A minibinder against an Apea-like HEPN domain

The binder covered a largely helical face of the Apea-like HEPN domain-containing protein from Pseudomonadota, where aromatic side chains lay among charged ones and neighboring loops. All structures were computed, so every effect on binding is a prediction rather than a measurement.

Target sequence: MIDNLCYEFFREFARYEYCLKVTGLRYDTKEAKANWDSYAAEVAHVFESLKSPEFLAAIDYFLKSPPKKQIVKDGILTWDTTPLEEKNIPLKIFILIRRVRNSLFHGGKFNGNWFDPERSEELMRHALTILKACGQGHPEVNKAYTDNQF

Starting binder, 69 residues: SSEDESMKEPIRELLRRRRAATGGNNPDLDFLEMLLDNEDDIDFIIFAFYFYAKMAGDPDDVEFLRRLA

The binder's second and third helices and their connecting loop made most of the contacts. Each step changed the baseline, the best design up to that point, and was compared with it.

The binder carrying A69I was predicted to match the baseline. Its terminal alanine had rested on target Phe110, whereas isoleucine found no steady partner, suggesting that this contact mattered little. The change was not kept.

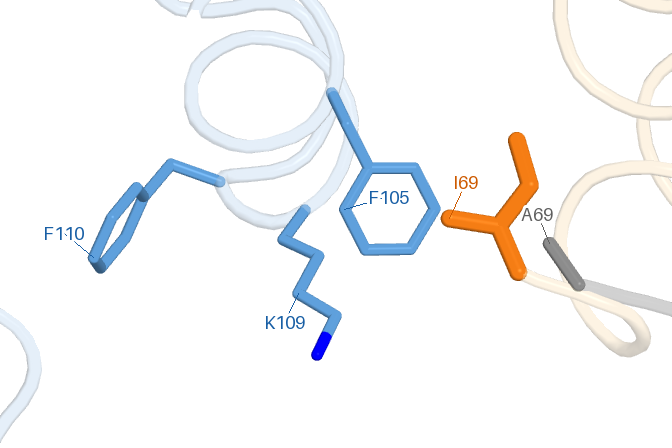
A69I near target Phe105, Lys109 and Phe110, with the old side chain gray, the new one orange and target residues blue. Here and below, any dashes link polar atoms that lie close in one sampled model; only those that persist from model to model count as bonds in the text.

For F47A, predicted affinity improved. In the third helix, phenylalanine had packed against target Phe10, Leu104, Phe105 and Phe110, and alanine still reached all but Leu104. The large ring may have crowded this hydrophobic patch. This variant became the baseline.

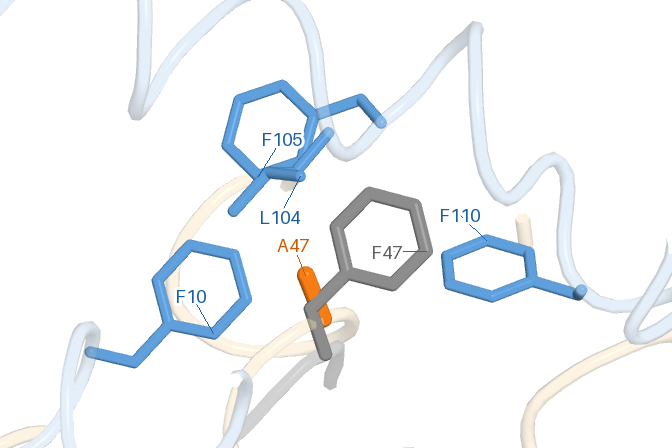
F47A with target Phe10, Leu104, Phe105 and Phe110.

The modeled effect of F31L/E39Q/D43Y/A47F was a large reduction in binding. Binder Leu31 lost the ring's contacts with target Tyr7, Ala14 and Arg15, while Tyr43 only grazed target Phe105. Binder Gln39 replaced a likely repulsion from target Glu17 with a hydrogen bond. Restoring bulk at position 47 plausibly hurt, though it was not isolated here.

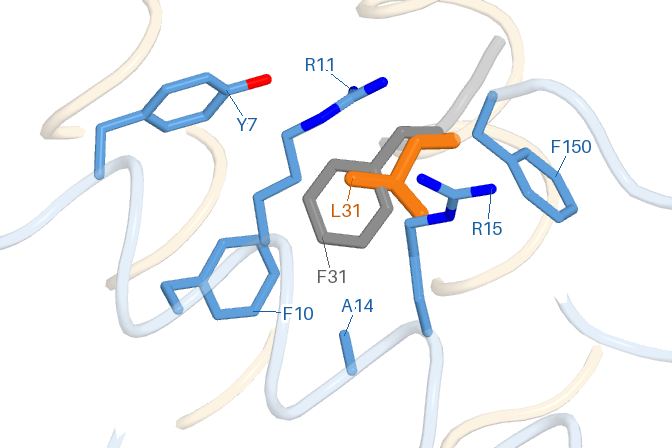
F31L with target Tyr7, Arg11, Ala14, Arg15 and Phe150.

Predicted affinity after F31L/D40F stood above the baseline's. In the connecting loop, Asp40 had scarcely reached target Glu31, but phenylalanine lay against target Ala14, Glu17 and Tyr18. Leu31, in the binder's second helix, retained target Arg11, Arg15 and Phe150. The newly covered surface could explain the gain, although the changes were not separated. Both joined the baseline.

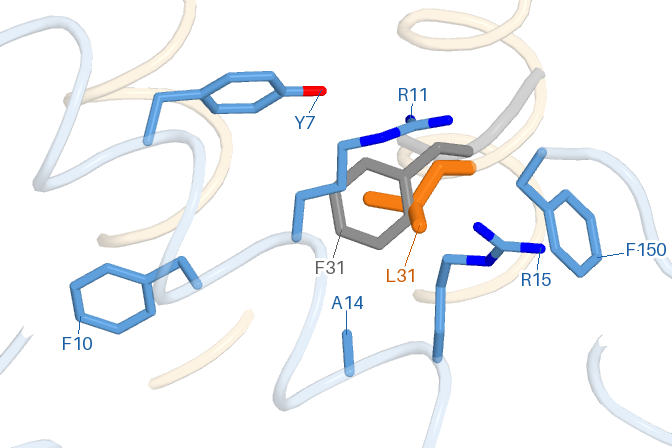
F31L with target Tyr7, Arg11, Ala14, Arg15 and Phe150.

The L31M/E39Q/F40L/I46K variant was expected to lose much of its affinity. Binder Met31 traded target Arg15 for Tyr7, Gln39 hydrogen-bonded to target Glu17, and Lys46 made little contact. Leu40 left the site the ring had covered and met target Glu31, a possible source of the loss.

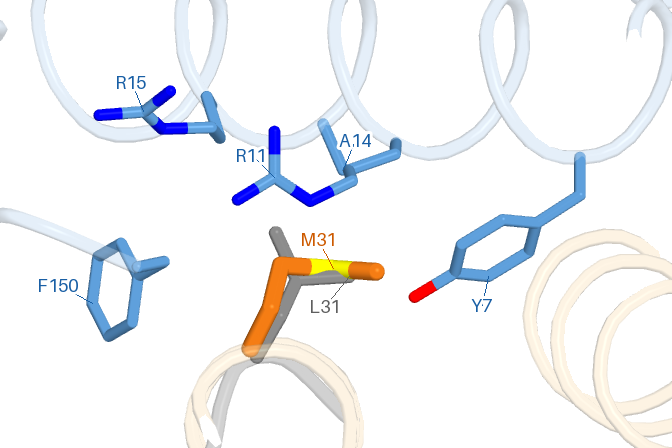
L31M with target Tyr7, Arg11, Arg15 and Phe150.

When D28M/F51T was modeled, the complex was strongly destabilized, and no reliable pose emerged. Binder Asp28 had hydrogen-bonded to target Tyr7 and formed a salt bridge with Arg11, while binder Phe51 had covered target Cys6, Tyr7, Phe10 and Leu104. Methionine lacks the charge and threonine the broad nonpolar face, so either could have been responsible.

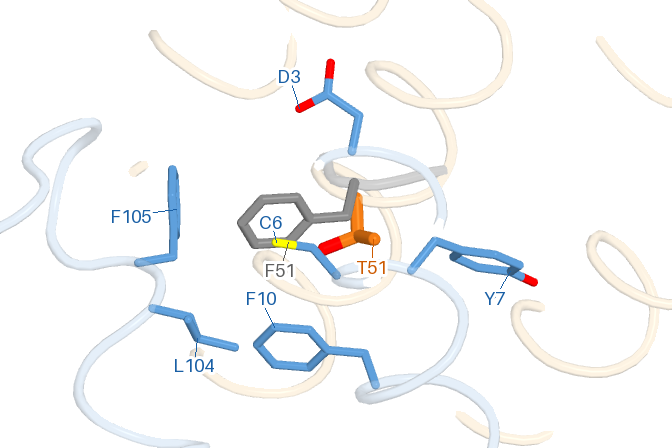
F51T laid onto the earlier pose, with target Cys6, Tyr7, Phe10 and Leu104.

The binder carrying D28N/F44D/Y52L/K54R fell far short of the baseline in predicted binding and could not be placed with confidence. Position 28 again lost its charge, and an acid replaced Phe44, which had nestled among target Phe10, Phe13, Ala14 and Arg101. Burying that acid would probably be costly. Binder Tyr52's packing on target Tyr7 and Lys54's salt bridge to target Asp3 were also at stake.

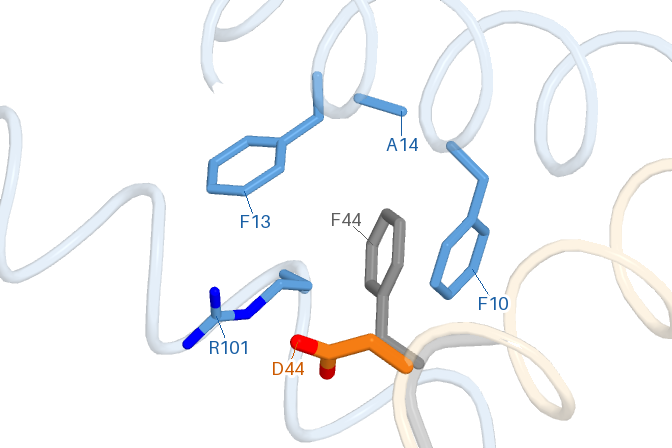
F44D laid onto the earlier pose, with target Phe10, Phe13, Ala14 and Arg101.

For A48G/M55K, computed affinity held steady. Position 48 made only glancing contact before and after, and Lys55 gave up most of methionine's packing on target Tyr7. The Asp28 salt bridge to target Arg11 also disappeared, perhaps offset by new packing such as binder Leu35 on target Phe10. The baseline stayed.

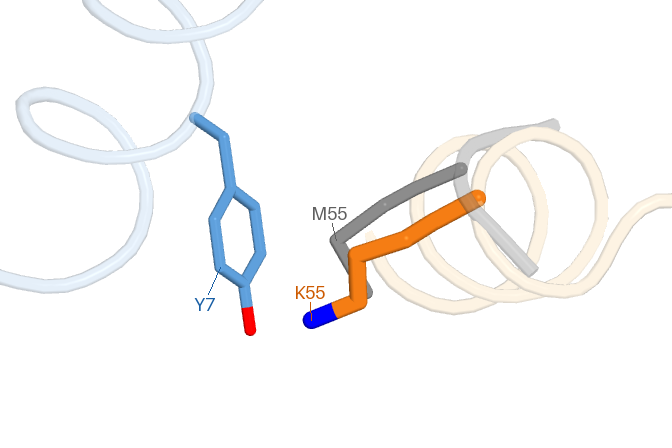
M55K beside target Tyr7, with the old binder laid onto the new pose.

The predicted effect of F40L/F51L was a steep reduction in binding. Binder Leu40 again left target Ala14, Glu17 and Tyr18 for Glu31. Leu51 kept most of the ring's partners, exchanging target Leu104 for Phe105. The repeated shift suggested that leucine was a poor substitute at position 40.

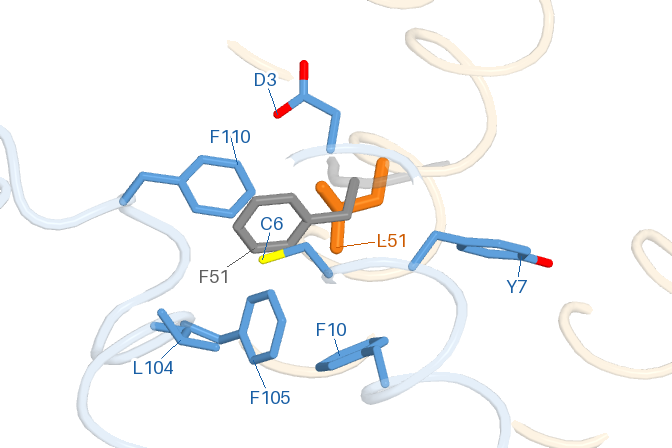
F51L with target Cys6, Tyr7, Phe10, Leu104 and Phe105.

Modeled affinity after A47I stood far below the baseline's. Isoleucine touched target Phe10 and Phe105 just as alanine had, so the contacts did not explain the drop. Together with F47A, it suggested that this spot had room only for a small side chain.

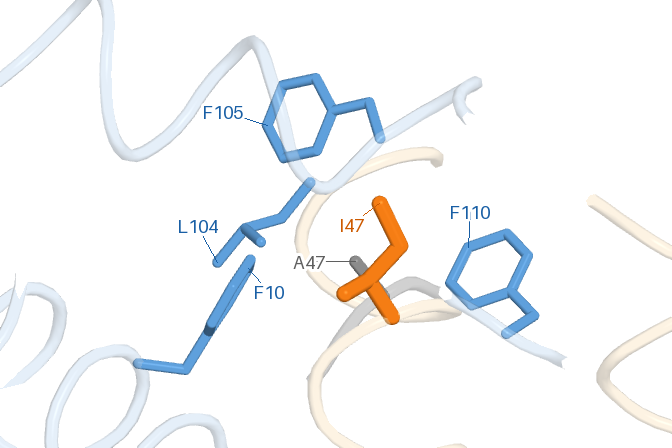
A47I with target Phe10, Leu104, Phe105 and Phe110.

The N38F/E39L/F40Q/I46R variant was predicted to lose affinity heavily, and its pose was uncertain. In the baseline, binder Asn38 and Phe40 had packed on target Tyr18, and backbone hydrogen bonds had tied positions 38 and 39 to target Lys21. Rewriting the loop probably disturbed this arrangement, while Ile46 had contributed little contact.

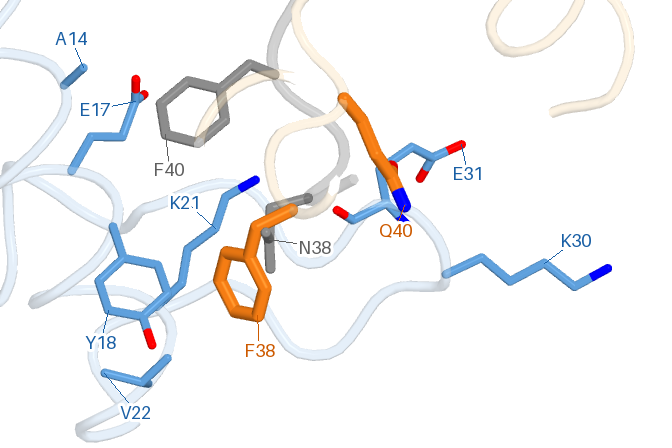
F40Q/N38F with target Ala14, Glu17, Tyr18 and Lys21.

When D30M/F44K was modeled, the complex became much less stable. Binder Met30 only brushed target Gln149 and Phe150. Lys44 formed a salt bridge with target Glu17, but lost Phe10, Phe13 and Ala14 and sat near the like charge of Arg101. With charges of both signs now tried in losing variants, position 44 appeared to need its hydrophobic ring.

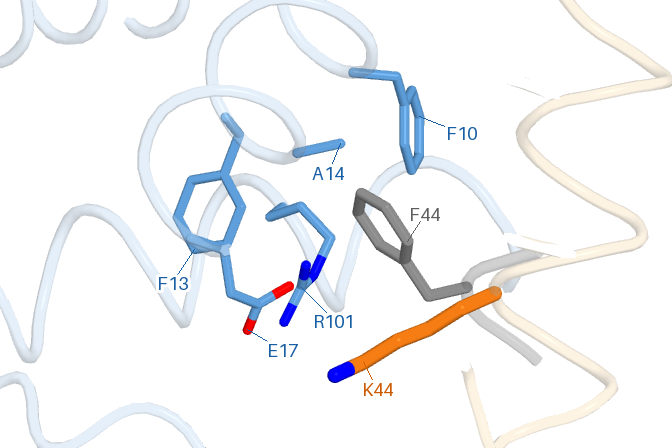
F44K with target Phe10, Phe13, Ala14, Glu17 and Arg101.

The binder carrying A21E/N38S was predicted to bind far less well than the baseline. Position 21, in the first helix, had no steady target contact either way. Ser38 lost asparagine's packing on target Tyr18, and the loop's backbone bonds to target Lys21 vanished. A loosened loop was a likely cause, though an indirect effect of A21E remained possible.

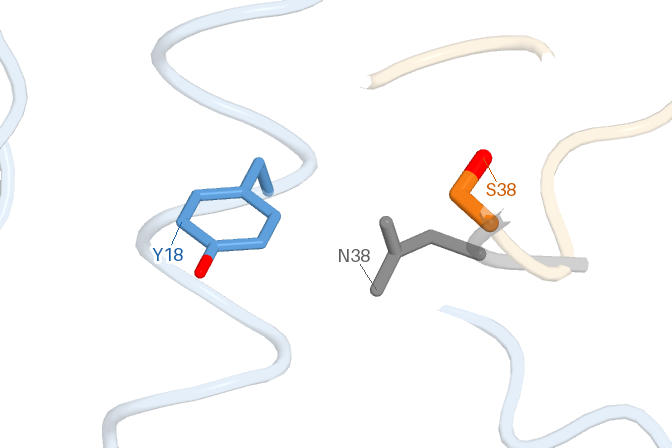
N38S beside target Tyr18.

For L31V/F51H, computed affinity declined. Binder Val31 kept leucine's partners. His51 hydrogen-bonded to the backbone of target Leu104 but stopped packing on that residue and on Tyr7, so the more polar ring may have suited this nonpolar patch less well.

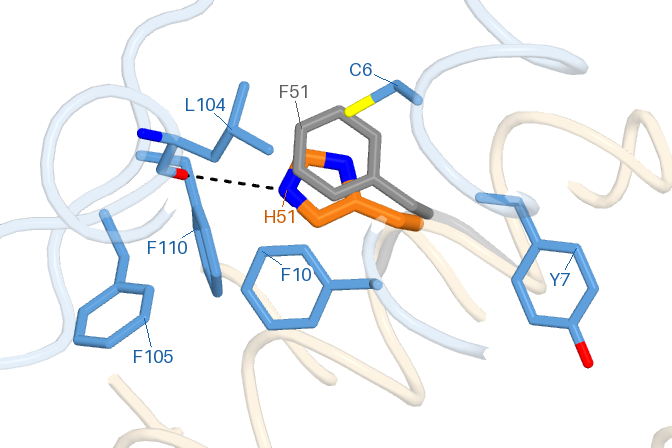
F51H with target Cys6, Tyr7, Phe10 and Leu104.

The modeled effect of E39K/Y52F on binding was neutral. Binder Lys39 stayed against target Glu31 and swapped the bond to Lys21 for one to the backbone of Lys30. Binder Phe52 still packed on target Tyr7, suggesting that the tyrosine hydroxyl was dispensable. Neither change was kept.

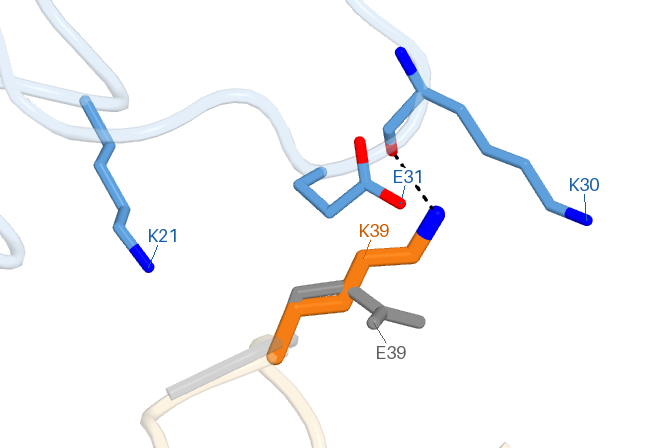
E39K with target Lys21, Lys30 and Glu31.

Predicted affinity after M55L/R66Y stood level with the baseline's. Binder Leu55 added target Asp3 and Asn4 to its Tyr7 contact, and Tyr66, in the fourth helix, newly reached target Lys109. These peripheral contacts apparently added little, and the baseline stayed.

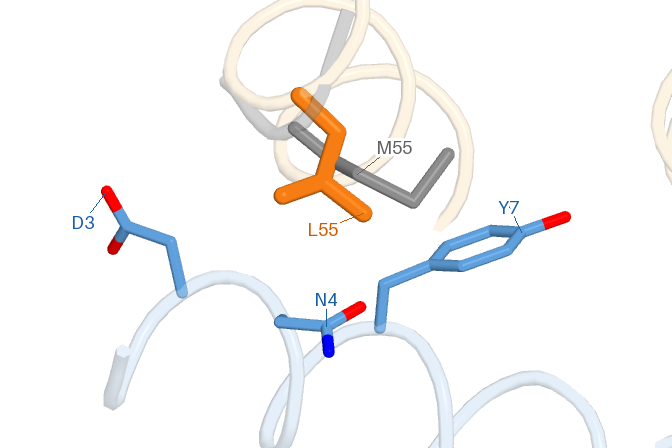
M55L with target Asp3, Asn4 and Tyr7.

The E9R/A48G/D58N/L65V variant was predicted to gain affinity. Binder positions 9, 58 and 65 had no steady target contact, and position 48 only skimmed target Tyr7 and Phe10 before and after. Elsewhere, binder Leu35 gained target Phe10, Phe44 gained target Phe105, and Phe40 traded target Ala14 for Lys21. The binder may have settled differently, but the contacts singled out no change. All four were kept.

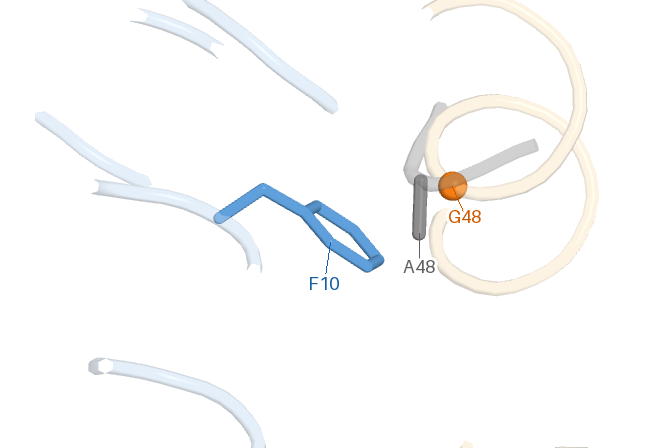
A48G beside target Phe10.

This last variant was the best overall, combining E9R/F31L/D40F/F47A/A48G/D58N/L65V. It was predicted to bind far better than the starting design, with a confidently modeled interface.

Final binder: SSEDESMKRPIRELLRRRRAATGGNNPDLDLLEMLLDNEFDIDFIIAGFYFYAKMAGNPDDVEFVRRLA

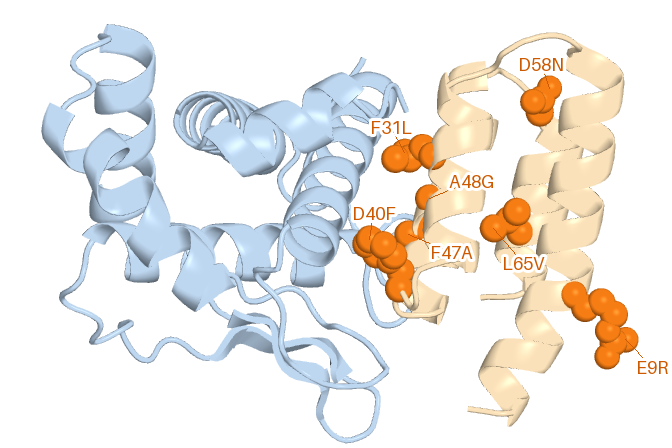
The final complex, with the target pale blue, the binder pale orange and side chains that differ from the start as orange spheres.

The predictions favored phenylalanines at binder positions 44 and 51, covering the target's hydrophobic patch around Cys6, Phe10 and Phe105, with a small alanine between them at position 47. In the connecting loop they favored Phe40 and Asn38 against target Tyr18 and Lys21. Leu31 sufficed against target Arg11 and Phe150, while binder Asp28 beside target Tyr7 and Arg11, and binder Lys54 beside target Asp3, supplied complementary charges. Binder positions 39, 52, 55 and 69 tolerated some variation.

The clearest thing to avoid was bulk at position 47, the only one of the favored positions tested alone. With less certainty, the predictions also argued against charge at 44, smaller or polar residues at 40 and 51, and replacing Asp28 or Asn38.